# Nanobody variants against the sulfurtransferase TusA

The target is the sulfurtransferase TusA from Gammaproteobacteria.

Target sequence: MTSQSDKQLVVEIIDATGLKCPEPVMLLRNALRQVEGGTCLKLLATDPSTVRDVPTMCRFMHHQLVSQKEADGRYEFVVSARTLSPQD

Starting nanobody, numbered sequentially along the chain: QWQLVESGGGLVQAGGSLRLSCTASGRTLSDYATGWYRQTAGNEREWVAFISAEGFTFYADSVKGRFTISRDNAKNTVYLQMNSLKPEDTAVYYCARREGPFIRTGRYAYWGQGTPVTVSS

The predicted pose of the binder on its target:
Amino acid sequence: MTSQSDKQLVVEIIDATGLKCPEPVMLLRNALRQVEGGTCLKLLATDPSTVRDVPTMCRFMHHQLVSQKEADGRYEFVVSARTLSPQD
Amino acid sequence: QWQLVESGGGLVQAGGSLRLSCTASGRTLSDYATGWYRQTAGNEREWVAFISAEGFTFYADSVKGRFTISRDNAKNTVYLQMNSLKPEDTAVYYCARREGPFIRTGRYAYWGQGTPVTVSS
């Protein structure tokens, strides 16, 4: 049995700890635009606004939210870049 | 000038523990994110653990639950406590200050000389 994370290689981890809205989501969004479709990036954050903002950005930009974890004021998101790149 | 100096490496049996230290001279570590990295011969440096300027900690999956990063601001030192060591943890361990948001491919400053760790079976 292959999990979604086993099929999608995480190539970079983005440290947005200590940053506040909109910076964590903007870092992730900009990094996702620079990778091939299907590429996974991980975002590390401490701003609780990311709990809403990361899934919202993924929906608007058609990226796949692969996983989301929260514990002790730390948030981790794995996002796969969409396979087609529309203009921003 | 500021430098980072790693220490605490050595030879240890599998299942054992070591504590690595990364001490800064000149400037204060607490203003910066500090990471531990390791490298085996012929391979790129691999991220191991990270502590943010705010004190949040994150770990690579391969070490999560076994390694703990911490910081002592009074001693201007970041530690890596390594428990339940395995032969695959054998590497030269480096600390460095990160220069931007990217942990794996980003720029790093003030790399130390490294401290070798050997884990025998």

All structures and binding changes here are computed by a model that predicts the complex, and none is measured in the lab.

## 1. F58W/R104W

F58W/R104W scores far below the starting design, which remains the parent sequence. In the binder, F58 of CDR2 rests against target T17, L44, R74 and E76, while R104 of CDR3 lies along target V11, E12 and I13. The model cannot place the variant reliably, perhaps because tryptophan is too bulky at one or both sites.

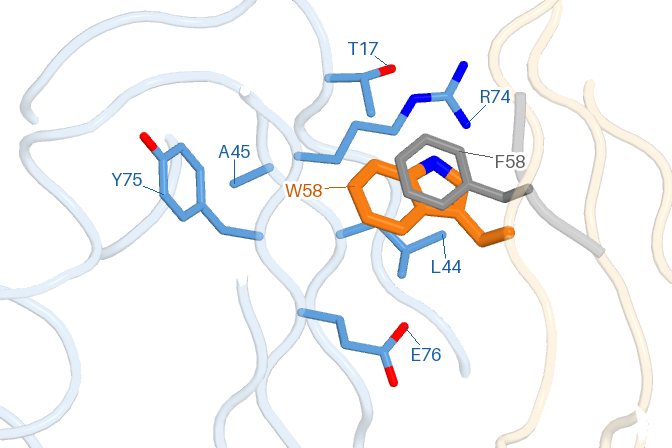
F58W beside target T17, L44, R74 and E76, with the old side chain gray, the new one orange and target residues blue. In every panel, a dashed line is a polar contact in that particular model; a bond that most other predictions lack is treated as absent in the text.

## 2. E54T/F58H/R104W

With E54T/F58H/R104W, predicted binding is sharply reduced. In the parent sequence, E54 of CDR2 touches target loop residue G18. Threonine shortens that side chain, histidine makes the ring at 58 smaller and more polar, and tryptophan replaces an arginine that hydrogen-bonds to the backbone of target V10. No dependable complex emerges to separate these effects.

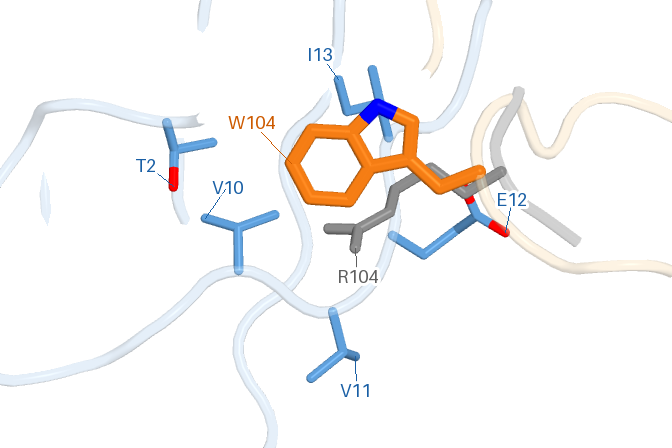
R104W near target V10, V11, E12 and I13.

## 3. F50M/R98Y

F50M/R98Y is computed to be strongly unfavorable. Both binder residues originally meet target D15: F50 of CDR2 through packing, and R98 of CDR3 through a salt bridge as well. The new contacts are uncertain, so the cost could lie in losing the flat ring at 50 or in fitting tyrosine at 98.

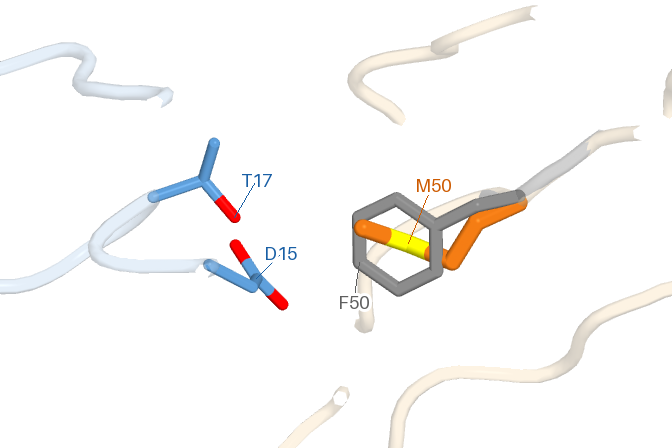
F50M near target D15 and T17, overlaid on the parent pose.

## 4. F50R/R98Y/R104V

F50R/R98Y/R104V is much less likely to bind, by the model. Arginine at 50 could in principle pair with target D15, but no trustworthy pose supports this. The variant also gives up the F50 ring, and valine at 104 cannot make arginine's side-chain hydrogen bond to target V10.

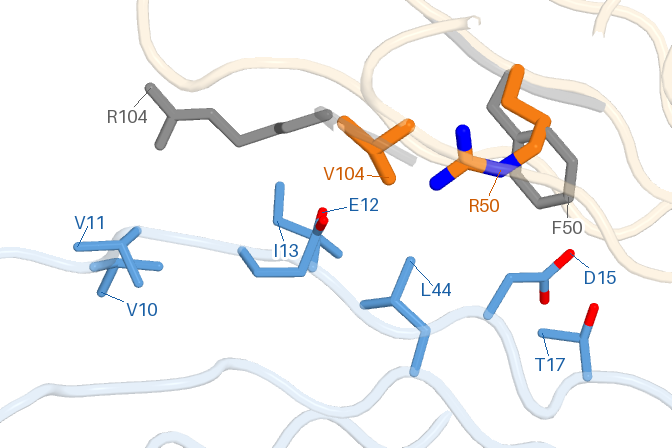
R104V and F50R on the parent pose, with target V10 to I13, D15, T17 and L44.

## 5. E54K/T57G

E54K/T57G is predicted to weaken binding. The first edit reverses a charge beside target G18. Binder T57 hydrogen-bonds to target R74 through its backbone, which glycine retains, although the added flexibility may loosen CDR2. The variant's placement is too uncertain to check this.

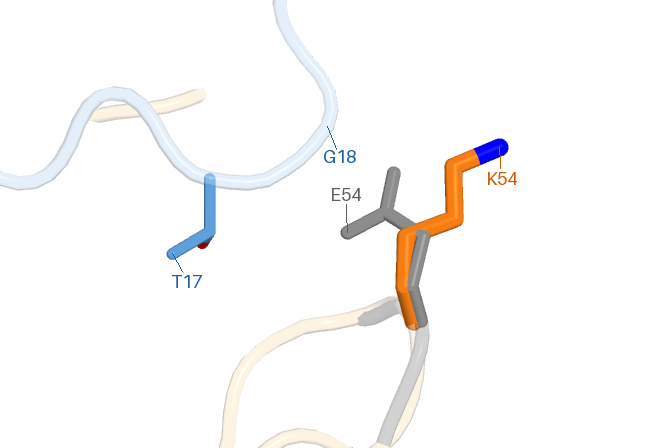
E54K near target T17 and G18, superimposed on the parent pose.

## 6. F50I/F58R

F50I/F58R scores below the parent sequence. CDR2 loses the aromatic ring against target D15 and the one against the patch around target L44. Target E76 offers arginine a possible partner, yet the model settles on no clear arrangement, suggesting that a nearby opposite charge does not make up for the lost rings.

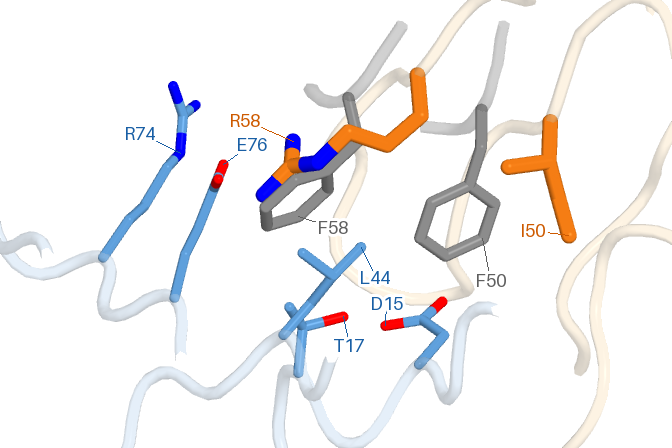
F58R and F50I among target D15, T17, L44, R74 and E76.

## 7. S52Q/F102K

For S52Q/F102K, predicted binding is greatly reduced. S52 of CDR2 only grazes target T17, whereas F102 of CDR3 covers target strand residues E12 and I14. Glutamine may crowd the first site, and lysine may cover the second poorly, though there is no reliable structure to confirm either idea.

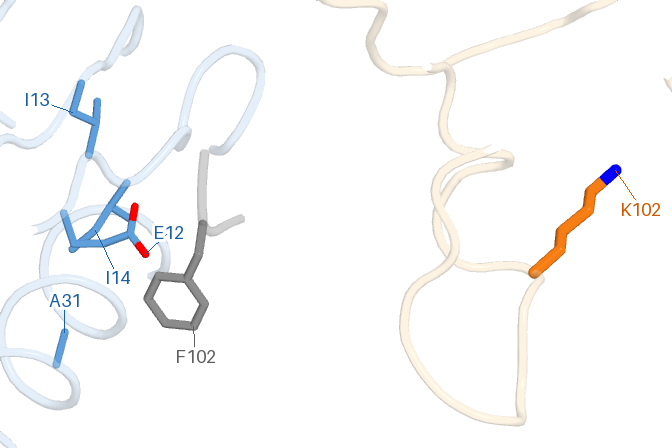
F102K on the parent pose, beside target E12, I13, I14 and A31.

## 8. E54R/F56L/R98K

E54R/F56L/R98K is computed to be unfavorable. The edits reverse the charge near target G18, shrink the CDR2 side chain lying against target T46 and R74, and change the positive group facing target D15. With the new geometry unresolved, none can be singled out.

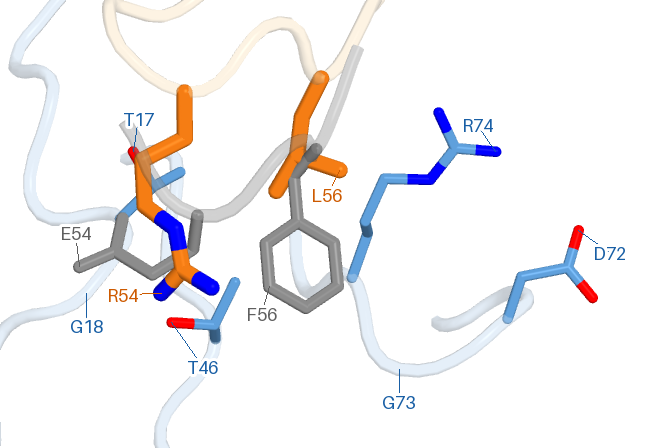
F56L and E54R near target T17, G18, T46 and R74.

## 9. P101V/T105S

The model rates P101V/T105S less likely to bind. P101 of CDR3 makes a backbone-to-backbone hydrogen bond with target D15 and touches target helix residue L27, while binder T105 hydrogen-bonds to target E12. Serine keeps a hydroxyl, so losing proline's rigidity is a plausible cause, but the variant yields no firm pose.

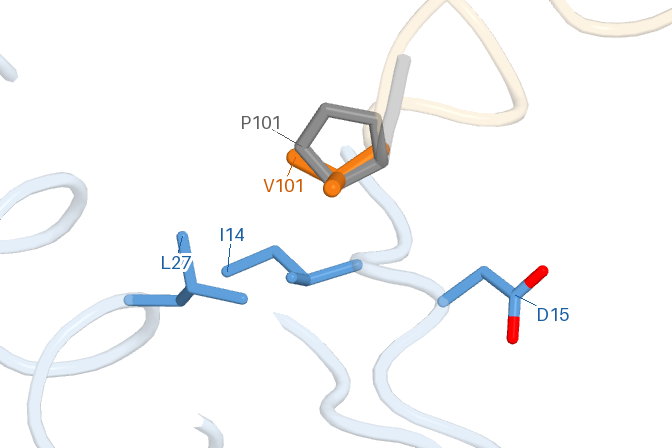
P101V beside target I14, D15 and L27.

## 10. A33L/S52D/F102M

A33L/S52D/F102M is predicted to weaken binding substantially. A33 of CDR1 just brushes target D15, so leucine may lack room. Aspartate at 52 adds negative charge in the same neighborhood, and methionine removes the ring over target E12 and I14. Any of these could explain why the model finds no convincing fit.

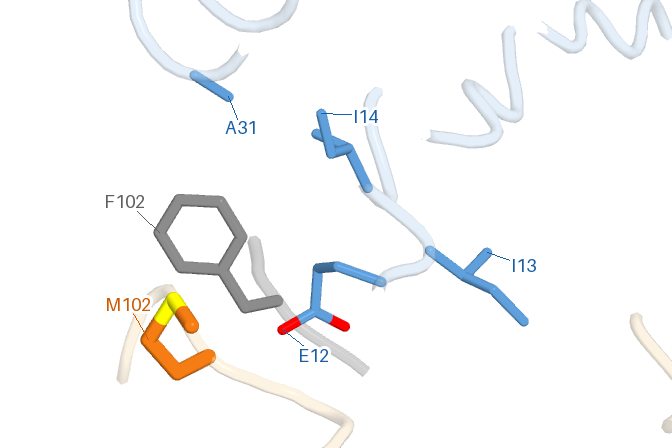
F102M overlaid on the parent pose, with target E12, I13, I14 and A31.

## 11. F56L/I103L

With F56L/I103L, predicted binding is reduced. I103 of CDR3 pairs its backbone with target I13 and nestles against I13 and D15. Leucine branches farther from the backbone and may suit this strand-like pairing less well. Its contacts are unresolved, however, and position 56 changes too.

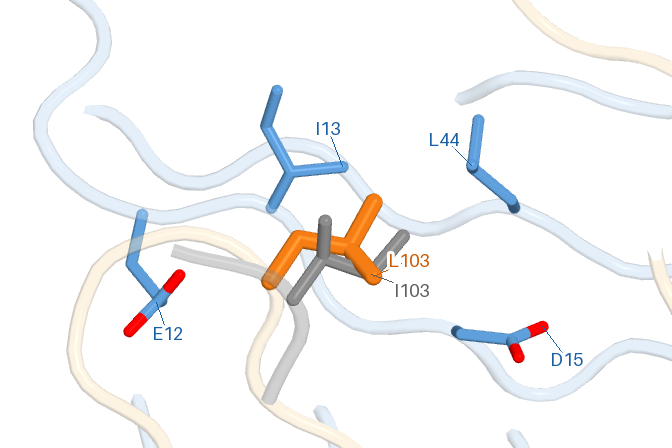
I103L with target E12, I13, D15 and L44.

## 12. E54R/R104G

E54R/R104G scores below the parent sequence, which is still the starting design. Glycine removes the long side chain lying along target V11 to I13 and makes CDR3 more flexible. That loss or the charge reversal near target G18 could account for the poorly defined complex.

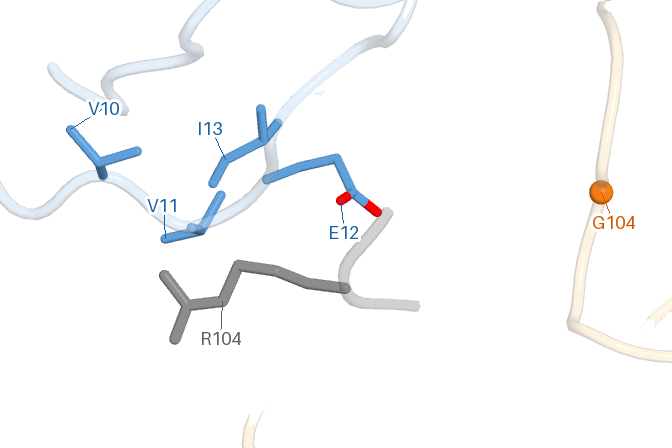
R104G on the parent pose, alongside target V10 to I13.

## 13. F56L/F58Y

F56L/F58Y is predicted to strengthen binding, and it becomes the parent sequence. Binder L56 keeps the contact with target R74 and touches T17 in place of T46. Binder Y58 stays against target T17 and L44, without the former contacts to R74 and E76.

A smaller hydrophobic residue next to a retained aromatic ring may fit this patch better, although the contacts alone do not explain the gain. F56L also appears in variants 8 and 11, which shows how little a combined result says about each edit.

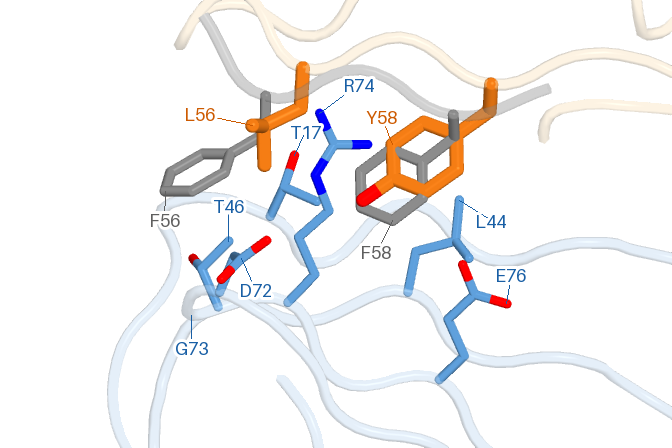
F58Y and F56L among target T17, L44, T46, R74 and E76.

## 14. F50G/T57V

F50G/T57V is computed to be highly unfavorable against the new parent sequence. Glycine strips away the ring against target D15, while valine keeps threonine's shape and the backbone that bonds to target R74. The pose is uncertain, but losing F50 looks the more disruptive change.

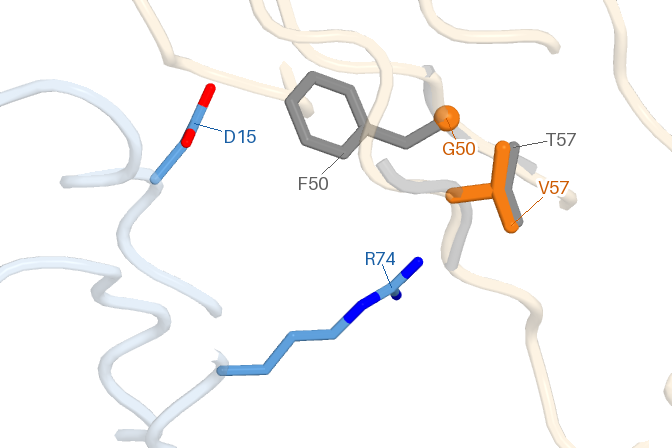
F50G and T57V superimposed on the parent pose, near target D15 and R74.

## 15. R104L/T105S/A109G

With R104L/T105S/A109G, predicted binding is improved, and all three CDR3 edits are carried forward. L104 loses the hydrogen bond to target V10 but preserves the packing along V11 to I13 and the backbone bond to E12. This suggests that a nonpolar chain can do much of arginine's job here.

Binder S105 keeps both backbone and side-chain hydrogen bonds to target E12, and position 109 has no stable target contact before or after. These contacts show why the edits might be tolerated, but leave the improvement unexplained.

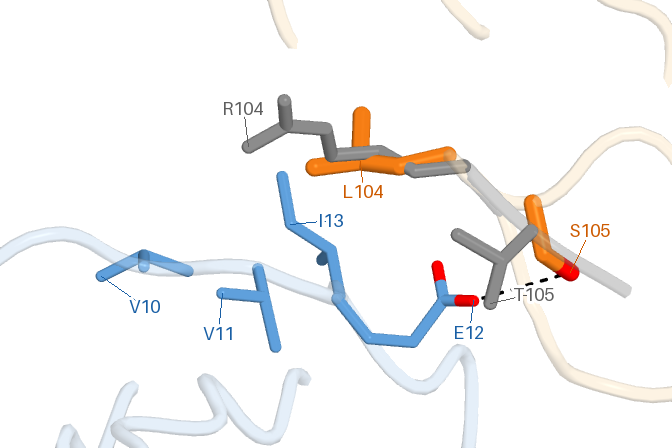
R104L and T105S beside target V10, V11, E12 and I13.

## 16. L56W/I103R

L56W/I103R scores far below the parent sequence and is not kept. Binder W56 touches target R74 but no longer T17. R103 makes no lasting contact, giving up isoleucine's packing and its backbone bonds to target E12 and I13.

The whole binder shifts: its E54, T57 and Y58 lose contacts with target G18, R74 and T17, respectively, while its Y37 and E46 reach target E12 and L9. A long, charged residue at 103 may disrupt the strand pairing, though the bulk of W56 could contribute.

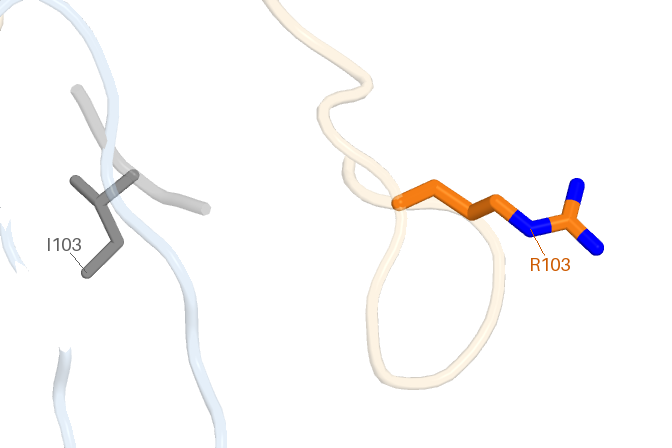
I103R with the parent binder laid onto the new pose, where no target residue is near enough to draw.

## 17. R98L/L104R

R98L/L104R is computed to be strongly favorable and becomes the parent sequence. Restoring R104 recovers the hydrogen bond to the backbone of target V10. Binder R98 has already lost its salt bridge to target D15 before this edit, and L98 has no steady target contact either.

Elsewhere, binder I103 gains packing against target L44, while binder F102 loses target I14. Leucine at 98 may help indirectly by adjusting how CDR3 sits, but its effect cannot be separated from that of R104.

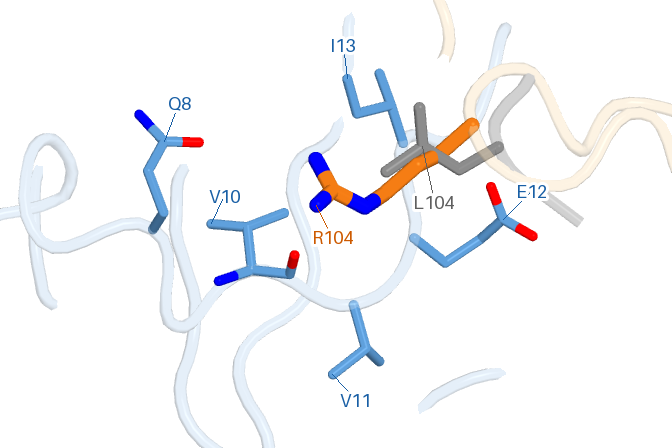
L104R near target Q8 and V10 to I13.

## 18. P101K/I103W

P101K/I103W is far less likely to bind, by the model, so the parent sequence stands. The replaced residues pair their backbones with target D15 and I13, and their side chains meet target L27 and L44, among others. Lysine removes proline's constraint and tryptophan may overfill the space at 103, either of which could explain the lack of a credible pose.

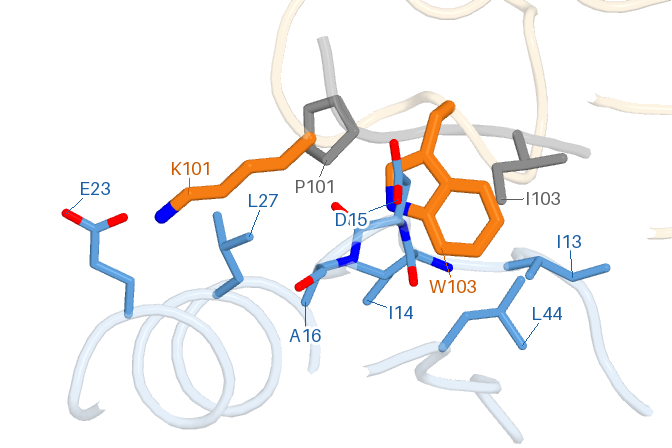
I103W and P101K on the parent pose, with target I13, I14, D15, L27 and L44.

## What TusA wants from a binder

The best design is variant 17, which carries F56L/F58Y/R98L/T105S/A109G relative to the start. It scores far above the starting design, and its interface is predicted with confidence.

Final sequence: QWQLVESGGGLVQAGGSLRLSCTASGRTLSDYATGWYRQTAGNEREWVAFISAEGLTYYADSVKGRFTISRDNAKNTVYLQMNSLKPEDTAVYYCARLEGPFIRSGRYGYWGQGTPVTVSS

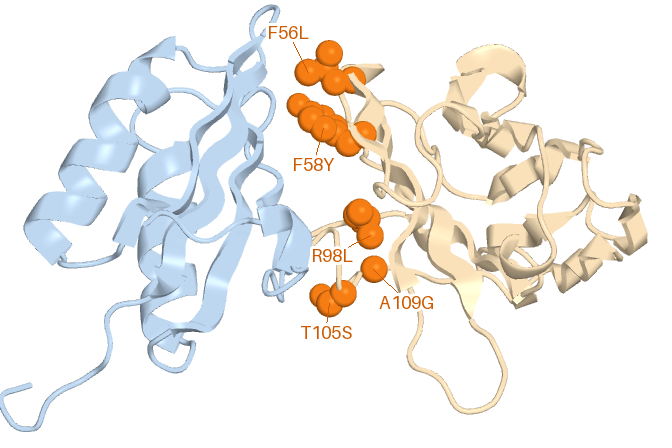
The final complex, with the target pale blue, the binder pale orange and side chains that differ from the start as orange spheres.

The predictions favor a CDR3 that runs along the target strand from E12 to D15, held by backbone hydrogen bonds. The preferred binder has rigid proline at 101, an aromatic ring at 102 and isoleucine at 103. Arginine at 104 both packs and reaches the backbone of target V10, though leucine is tolerated, and a small hydroxyl side chain at 105 bonds to target E12. Position 98 can be leucine, with no salt bridge to target D15 required.

Outside CDR3, the favored surface is largely hydrophobic. Binder W47 and F50 rest on target I13 and D15, binder L56 and Y58 together cover target T17, L44 and R74, and the backbone of binder T57 bonds to target R74.

The predictions disfavor variants that remove the ring at binder position 50 or 102, replace P101 or I103, put a positive charge at 54, or place tryptophan at 56, 58 or 104. Every variant combines edits, so these preferences are inferred from patterns, and no single edit is tested alone.